# Swapping side chains in a minibinder for ferric uptake regulation protein

The target is the ferric uptake regulation protein from Bacteroidales.

Target sequence: MNTVQGTREYLLKYDIKPSMQRIAIMDYLMEHRVHPTADEIYNALYPTMPTLSKTTIYNTMKLFSEQGAVKALVIDEKNVRFDIDTSSHAHFMCLGCGCVYDLPIENQEAIQLEGVGELIITEIHLYYKGYCKKCAEENRKNILL

Starting binder sequence: RNFKAKKALSFRHEEGGLYQDYLLVLEGDDIYLASVDGPEENVEAVKVDASQWSAMSPLLQAQVKKAAAEYRARQ

Backbone model:
């Protein structure tokens, strides 16, 4: 459970001035660690914040991402998703249901590039796509037929 | 509804140590309100209905009434 004070402190840590709207959006992300799209955030908050617009959600998420408070994930080609967990880890998306899962990176050195010369790597994104167990069973009939 | 933000009246509501910026437009007797985050050129605002009005704190209600009166005075 998050408190208004804890969320305020998190935003201030990333040099983001807390507003009522920014607090509400960040609370949603902290409580619902499901890699939401901006539209999903909007639909969850709109019933209690009906003056909130989709444009404002996009702008706020851009600010949060620019300040490093969240990560923007491009694993879903249709919609950017957001991850409050900014630690180094991987993601998996099921092509059947669209669910996105967190995966550990068990060997950080294995994903590093050696001999890159003058290139400076500032981000590494590791995405897996496939089928979860349920969707694999459903697609097994389609594949084997 | 979509408006040009420069045609709306802006105000900042402060309560409980937090703030929220709003844009307000009137169409006839109808109040349209948007909560905003920083500068915007176009804004999507919603008509304030009776349930939304009753859910506002007394301080916010007072600010919206003041903003609506100021908006009308500019027309």
């Amino acid at each position: 459970m998050n408190t208004v004070q804890g969320t305020r402190e998190y935003l201030l840590k990333y040099d983001i001035k807390p507003s009522m709207q920014r607090i509400a959006i960040m609370d949603y992300l902290m409580e619902h660690r499901v890699h939401p799209t901006a539209d999903e955030i909007y639909n969850a908050l709109y019933p209690t914040m009906p003056t909130l617009s989709k444009t404002t959600i996009y702008n706020t998420m851009k600010l949060f991402s620019e300040q490093g408070a969240v990560k923007a994930l491009v694993i879903d080609e249709k919609n950017v998703r957001f991850d409050i967990d900014t630690s180094s880890h991987a993601h998996f998306m099921c092509l059947g249901c669209g669910c996105v899962y967190d995966l550990p990176i068990e060997n950080q050195e294995a994903i590093q590039l050696e001999g890159v010369g003058e290139l400076i790597i500032t981000e590494i994104h590791l995405y897996y796509k496939g089928y979860c167990k349920k969707c694999a069973e459903e697609n097994r009939k389609n594949i084997l037929l | 509804r979509n408006f040009k933000a420069k045609k709306a009246l802006s105000f900042r509501h402060e309560e409980g140590g937090l703030y929220q910026d709003y844009l307000l437009v009137l169409e006839g007797d109808d109040i349209y309100l948007a909560s905003v985050d920083g500068p915007e050129e176009n804004v999507e605002a919603v008509k304030v209905d009776a349930s939304q009005w009753s859910a506002m704190s007394p301080l916010l209600q007072a600010q919206v009434k003041k903003a609506a009166a100021e908006y009308r005075a500019r027309q």

Every structure and binding outcome here is a computed prediction, and none has been measured in an experiment.

## 1. What does phenylalanine in place of the binder's Ser35 do?

The design is expected to be a much weaker binder. From strand 4, Ser35 hydrogen-bonds to the target's Gln21 and Thr51, while its backbone bonds to Thr51 and Thr56. With phenylalanine, no reliable complex is predicted, perhaps because a rigid ring cannot fit this close polar site. The start remains the running best, and only swaps that improve on it carry forward.

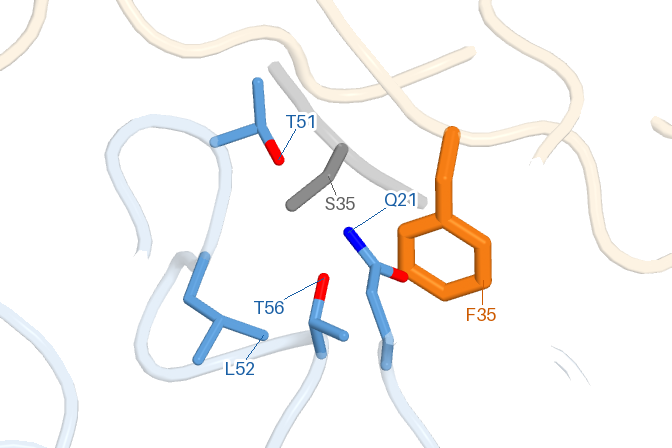
Phenylalanine (orange) in place of Ser35 (gray), with the target's Gln21, Thr51, Leu52 and Thr56 in blue. Throughout, dashed lines are the polar contacts of just the one model drawn; some don't hold up in repeat predictions, and the text doesn't count them.

## 2. How about tyrosine in place of Glu15 and histidine in place of Asp37?

The modelled interface deteriorates sharply. The binder's Glu15 only grazes the target's Met20, but Asp37, in a loop, forms a salt bridge with target Arg22 and a hydrogen bond with Thr60. The variant cannot be placed with confidence. Losing the negative charge is a plausible cause, though the swaps are not separated.

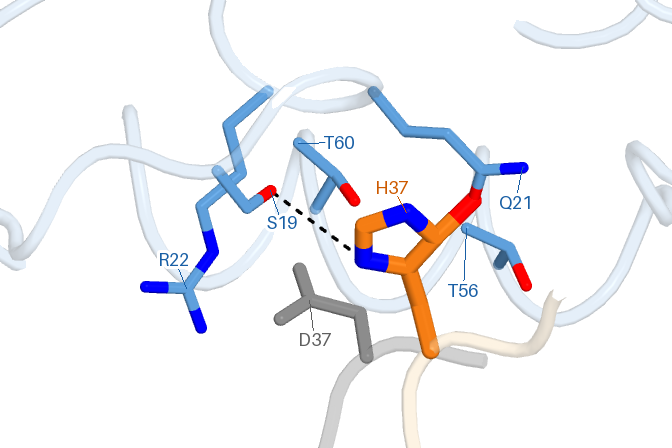
Histidine in place of Asp37, near the target's Gln21, Arg22 and Thr60.

## 3. What follows from lysine in place of Leu33 and leucine in place of Asp37?

A far weaker binder is expected. Leu33, on strand 4, normally rests against the target's Thr51, so this design puts a charge at a packing contact while removing the one that pairs with target Arg22. Either could explain why no dependable binding arrangement emerges.

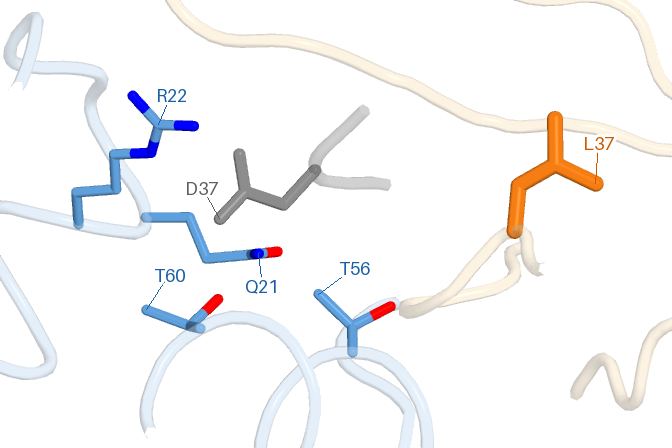
Leucine in place of Asp37, overlaid on the earlier pose beside the target's Arg22 and Thr60.

## 4. What does tyrosine in place of Asp37 do alone?

The modelled interface deteriorates severely, leaving the binder's placement uncertain. This time position 37 alone is responsible. Tyrosine can hydrogen-bond, but it is bulky and neutral, which suggests that the site beside the target's Arg22 prefers a compact acid.

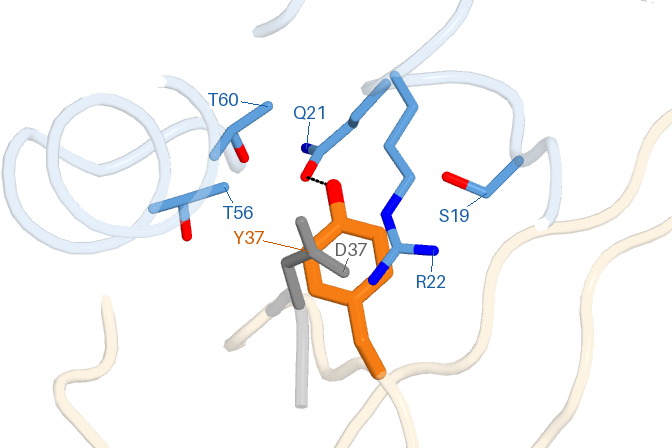
Tyrosine in place of Asp37, with the target's Ser19, Gln21, Arg22 and Thr60.

## 5. How do isoleucine in place of Gln20 and tryptophan in place of Glu44 fare?

This design is expected to be a weaker binder. On strand 3, isoleucine keeps glutamine's packing against the target's Met20 and Gln21, but its side chain cannot hydrogen-bond to the Gln21 backbone. On strand 5, tryptophan gives up glutamate's contact with target Ser53. Either loss may matter, despite a new backbone bond from the binder's Val36 to target Gln21.

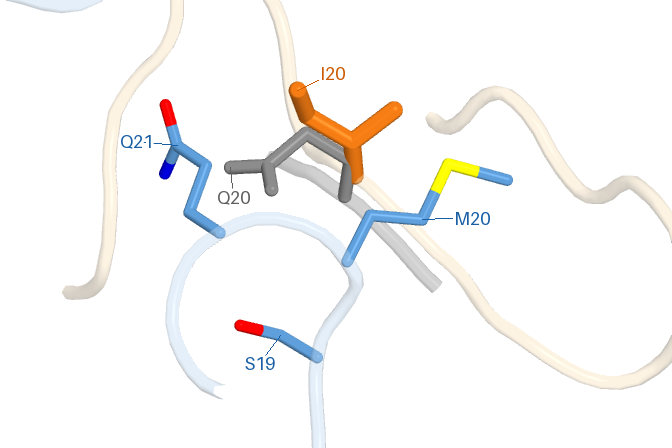
Isoleucine in place of Gln20, beside the target's Ser19, Met20 and Gln21.

## 6. What about threonine in place of Asn2 and valine in place of Gln52?

The modelled interface improves, and both swaps enter the running best. Position 2, on strand 1, has no lasting contact with the target in either form. Position 52, on helix 1, lies against the target's Pro50 before and after. A small nonpolar valine may suit the proline ring better than an amide does, but neither swap is tested alone.

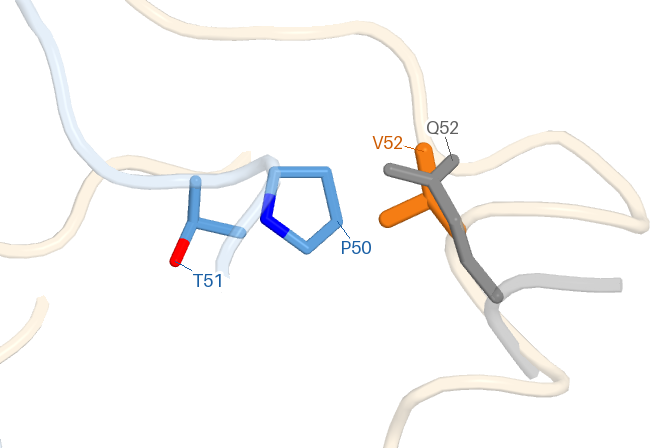
Valine in place of Gln52, with the target's Pro50 and Thr51.

## 7. What happens with lysine in place of Ala55?

The result is expected to be a stronger binder and becomes the running best. Like alanine, this helix 1 lysine touches the target's Pro50, but it also hydrogen-bonds to the backbone of target Pro47. Its length probably helps, letting the carbon chain pack while the amine reaches a carbonyl oxygen.

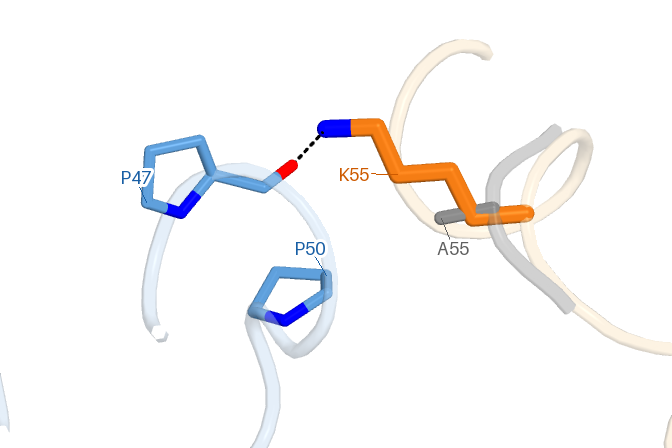
Lysine in place of Ala55, with the target's Pro47 and Pro50.

## 8. Where do glutamate in place of Tyr19 and aspartate in place of Glu44 lead?

Predicted binding is about the same, so neither swap is kept. Glutamate loses tyrosine's packing on the target's Lys17, Pro18 and Ser19 and its hydrogen bond to Arg22, but the backbone bond to target Met20 survives. The binder's Asp44 still touches target Ser53 and adds a bond to Thr55. Elsewhere, binder Ser35 loses contacts with target Thr51 while binder Leu18, Gln20 and Asp37 gain others, so the changes may cancel.

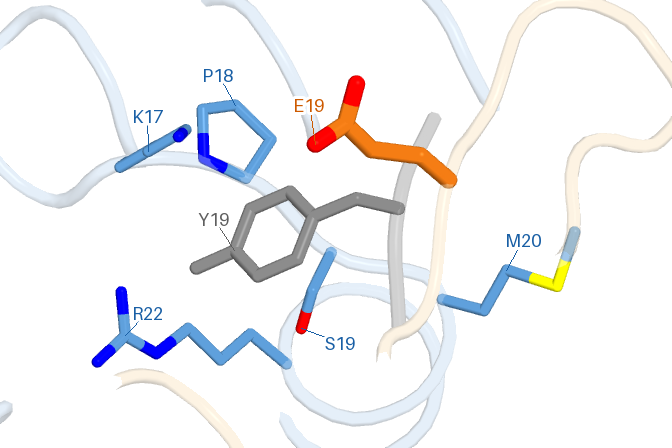
Glutamate in place of Tyr19, along the target's Lys17, Pro18, Ser19, Met20 and Arg22.

## 9. What comes of glutamate in place of Arg12 and leucine in place of Lys55?

The modelled interface holds level, and the running best stands. Arg12, on strand 2, sits near the like charge of the target's Lys17; glutamate removes that repulsion but finds no steady partner. Leucine stays on target Pro50 and trades the bond to Pro47 for packing on Thr48. The swaps could be individually neutral or could offset each other.

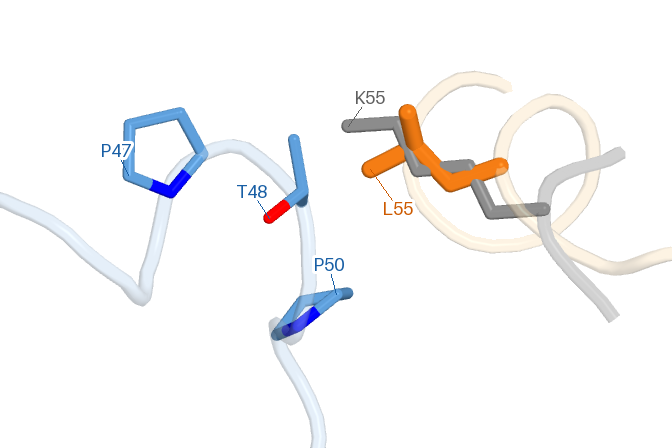
Leucine in place of Lys55, with the target's Pro47, Thr48 and Pro50.

## 10. How about glycine in place of Tyr19 and glutamate in place of Ser35?

This pair is expected to make a much weaker binder, with no trustworthy bound structure. Glycine may loosen the strand whose backbone bonds to the target's Met20. Glutamate brings length and charge to the spot where serine bonds to target Gln21 and Thr51. Their effects cannot be told apart.

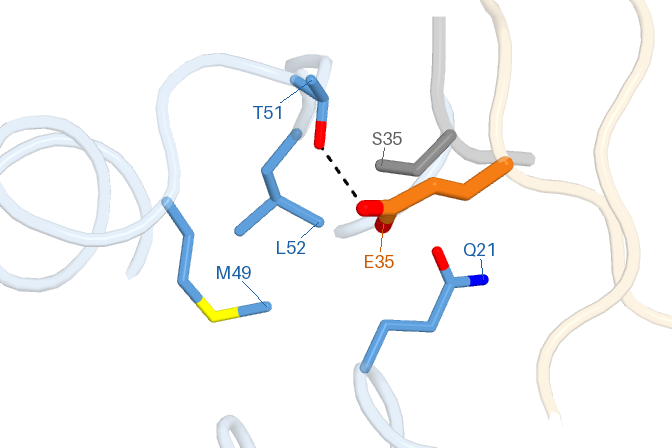
Glutamate in place of Ser35, among the target's Gln21, Met49, Thr51 and Leu52.

## 11. What does isoleucine in place of Tyr19 do?

Expected binding hardly moves, and tyrosine stays. Isoleucine sheds the ring's contacts but preserves the backbone bond to the target's Met20, suggesting that the main chain matters most here. Around target Thr51, the binder's Ser35 loses hydrogen bonds while its Tyr22 gains packing.

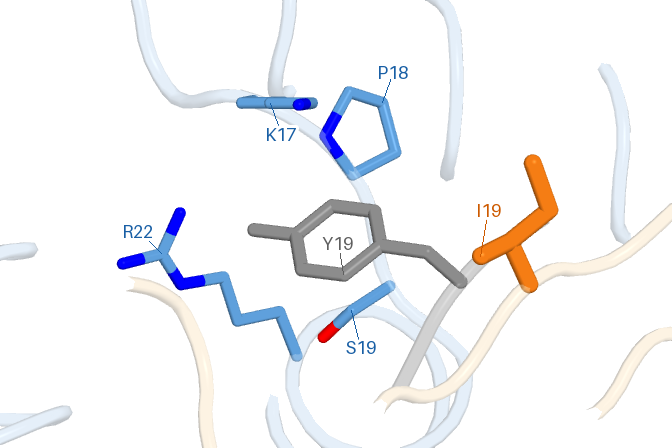
Isoleucine in place of Tyr19, near the target's Lys17, Pro18, Ser19 and Arg22.

## 12. How do leucine in place of Gln20 and glutamate in place of Asp37 fare?

The modelled interface deteriorates greatly. Glutamate retains the salt bridge to the target's Arg22 and bonds to Ser19 and Gln21 instead of Thr60. Leucine lies against target Met20 and Gln21 but lacks glutamine's bond to the Gln21 backbone, and binder Tyr19 loses contacts too. The missing bond or the longer acid may be responsible; keeping the salt bridge is evidently not enough.

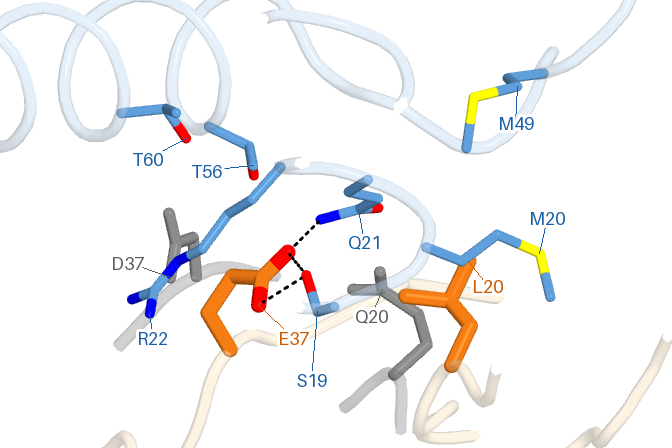
Leucine in place of Gln20 and glutamate in place of Asp37, with the target's Ser19, Met20, Gln21 and Arg22.

## 13. What happens with leucine in place of Ser35?

The design is expected to bind about as well as the running best, which keeps serine. The hydroxyl's hydrogen bonds disappear, but the backbone bonds to the target's Thr51 and Thr56 remain, and leucine nestles against Thr51 and Leu52. Nonpolar packing seems able to compensate, so the hydroxyl is not essential.

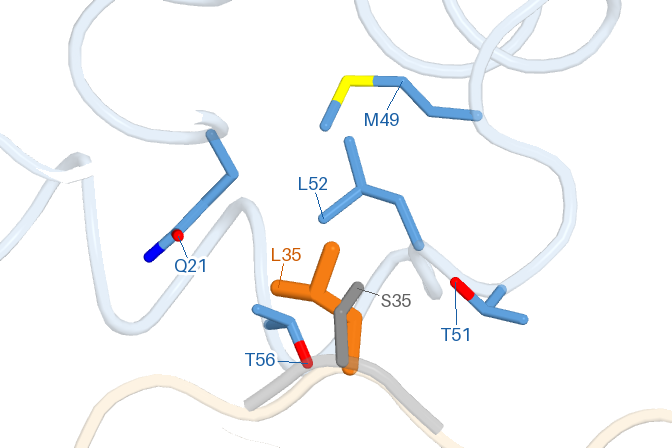
Leucine in place of Ser35, with the target's Gln21, Thr51, Leu52 and Thr56.

## 14. And leucine in place of both Ser35 and Asp37?

Now a far weaker binder is expected, and no convincing complex forms in the prediction. Since leucine at 35 is tolerated alone, the comparison points to position 37. A hydrocarbon side chain there can supply neither the salt bridge to the target's Arg22 nor the hydrogen bond to Thr60.

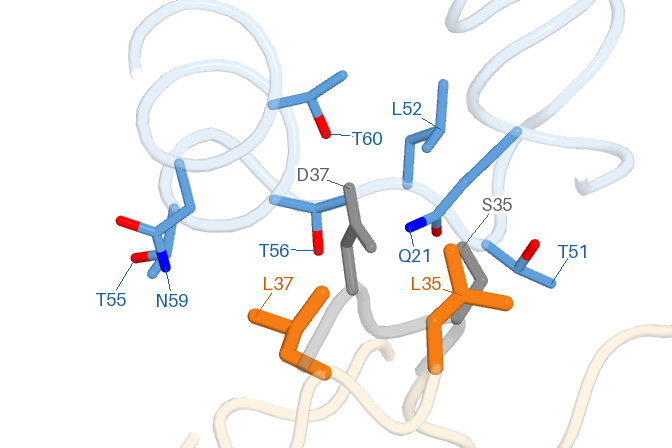
Leucines in place of Ser35 and Asp37, near the target's Gln21, Thr51, Thr56 and Thr60.

## 15. What does tryptophan in place of Val52 bring?

The modelled interface deteriorates steeply. Valine sits on the target's Pro50, whereas tryptophan meets Thr51. The binder's Leu33 and Val46 lose their hold on that threonine, and its Lys55 loses the bond to target Pro47. The large ring appears to crowd out its neighbours.

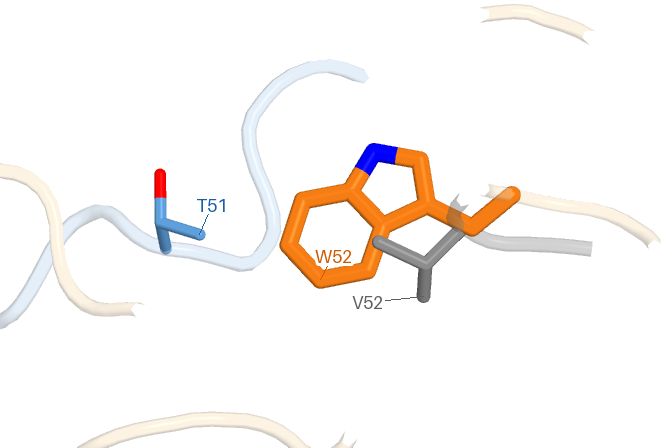
Tryptophan in place of Val52 beside the target's Thr51, with the old binder overlaid on the new pose.

## 16. What about glutamine in place of Tyr19 and tyrosine in place of Gln20?

The design is expected to be a much weaker binder. Its Gln19 merely brushes the target's Met20, without the backbone bond, and its Tyr20 lies against target Thr48 and Met49. The whole binder shifts, taking Leu18 from the target's Met20 and Ile23 to Ala24 and Asp27. The pair seems to pull strand 3 out of alignment, though neither swap can be singled out.

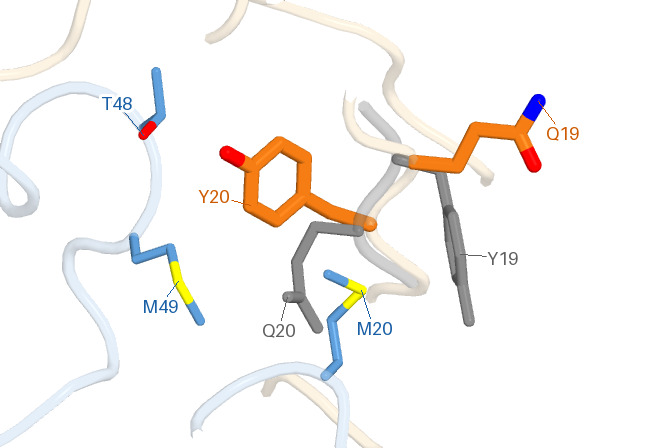
Glutamine in place of Tyr19 and tyrosine in place of Gln20, with the target's Met20, Thr48 and Met49 and the old binder overlaid on the new pose.

## 17. How does threonine in place of Glu40 fare?

Predicted binding is essentially unchanged, and the swap is not kept. Glu40 reaches from a loop to hydrogen-bond with the target's Thr56 and Asn59, while threonine makes no persistent contact. Those bonds may be worth little because water can satisfy the same groups.

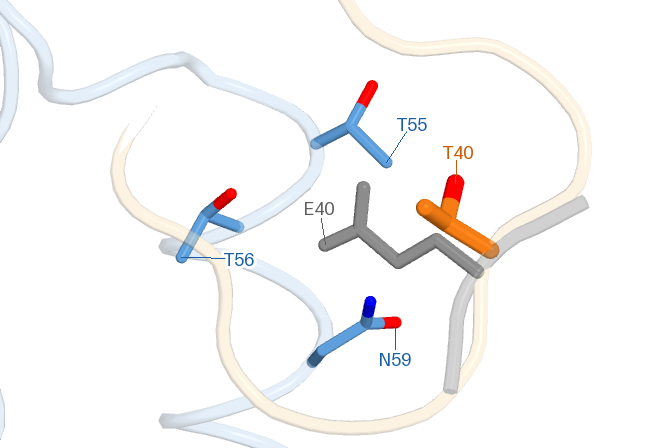
Threonine in place of Glu40, with the target's Thr55, Thr56 and Asn59.

## 18. What follows from phenylalanine in place of Met56?

The modelled interface improves, making this the running best. Methionine in this loop has no steady contact with the target, but phenylalanine settles against its Thr51, as does the binder's Tyr22. The ring plausibly fills out a nonpolar cluster around the threonine. Farther away, binder Arg12 no longer sits close to target Lys17, and binder Tyr19 loses contacts while Leu18 and Gln20 gain some.

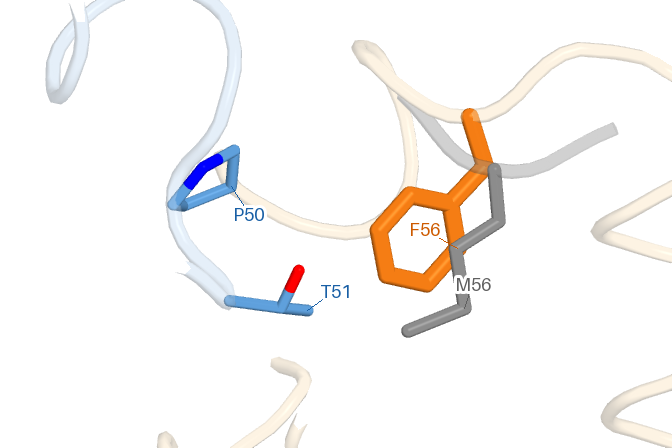
Phenylalanine in place of Met56, with the target's Pro50 and Thr51.

## 19. What does lysine in place of Ser35 do?

A much weaker binder is expected. Lysine touches the target's Gln21 and Thr51 without serine's hydrogen bonds to them, and the binder's Tyr22 comes away from Thr51. Because leucine is tolerated here in an earlier design, the likelier problem is a long, charged side chain in a confined space.

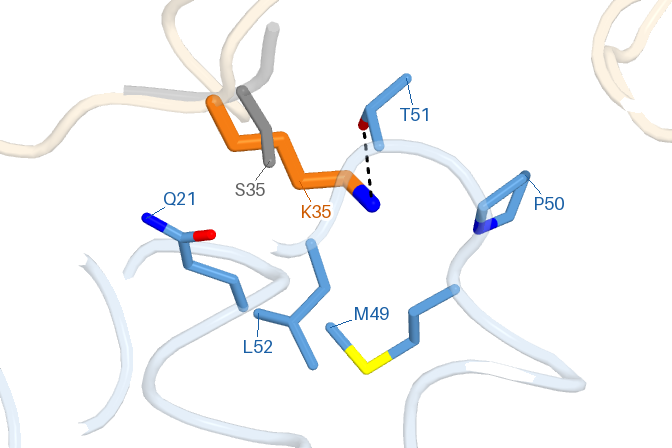
Lysine in place of Ser35, among the target's Gln21, Pro50, Thr51 and Leu52.

## What does this target want from a binder?

Design 18 is the best overall and is expected to be a far stronger binder than the start. It carries threonine in place of Asn2, valine in place of Gln52, lysine in place of Ala55 and phenylalanine in place of Met56.

Final binder sequence: RTFKAKKALSFRHEEGGLYQDYLLVLEGDDIYLASVDGPEENVEAVKVDASVWSKFSPLLQAQVKKAAAEYRARQ

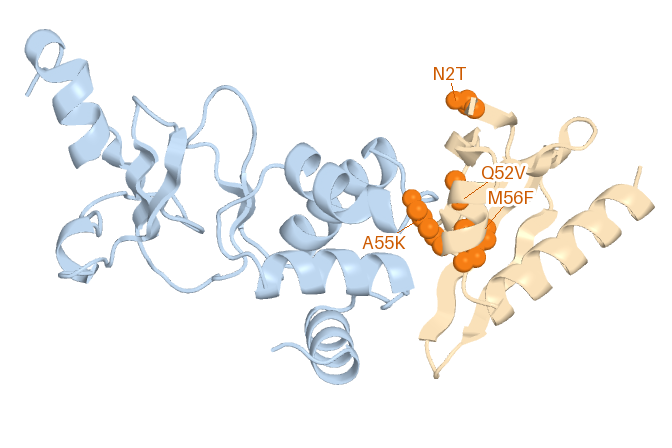
The final complex, with the target pale blue, the binder pale orange and side chains that differ from the start as orange spheres.

Along the target's Ser19 to Ile23, the predictions favor a short acid at binder position 37 to pair with Arg22, and a strand 3 that holds its alignment. On that strand, Leu18 supplies nonpolar packing, position 19 bonds through its backbone and accepts isoleucine as well as tyrosine, and Gln20 hydrogen-bonds to the target's backbone. Every design replacing Gln20 fares worse, though each includes a second swap.

Around the target's Pro47, Pro50 and Thr51, the predictions favor closely fitted packing: a compact valine at binder position 52, a long side chain such as lysine at 55 and an aromatic ring at 56, supported by Tyr22, Leu33 and Val46. Position 35 takes serine or leucine.

The predictions argue against removing the acid at 37, putting a ring or a charge at 35, and crowding 52 with tryptophan.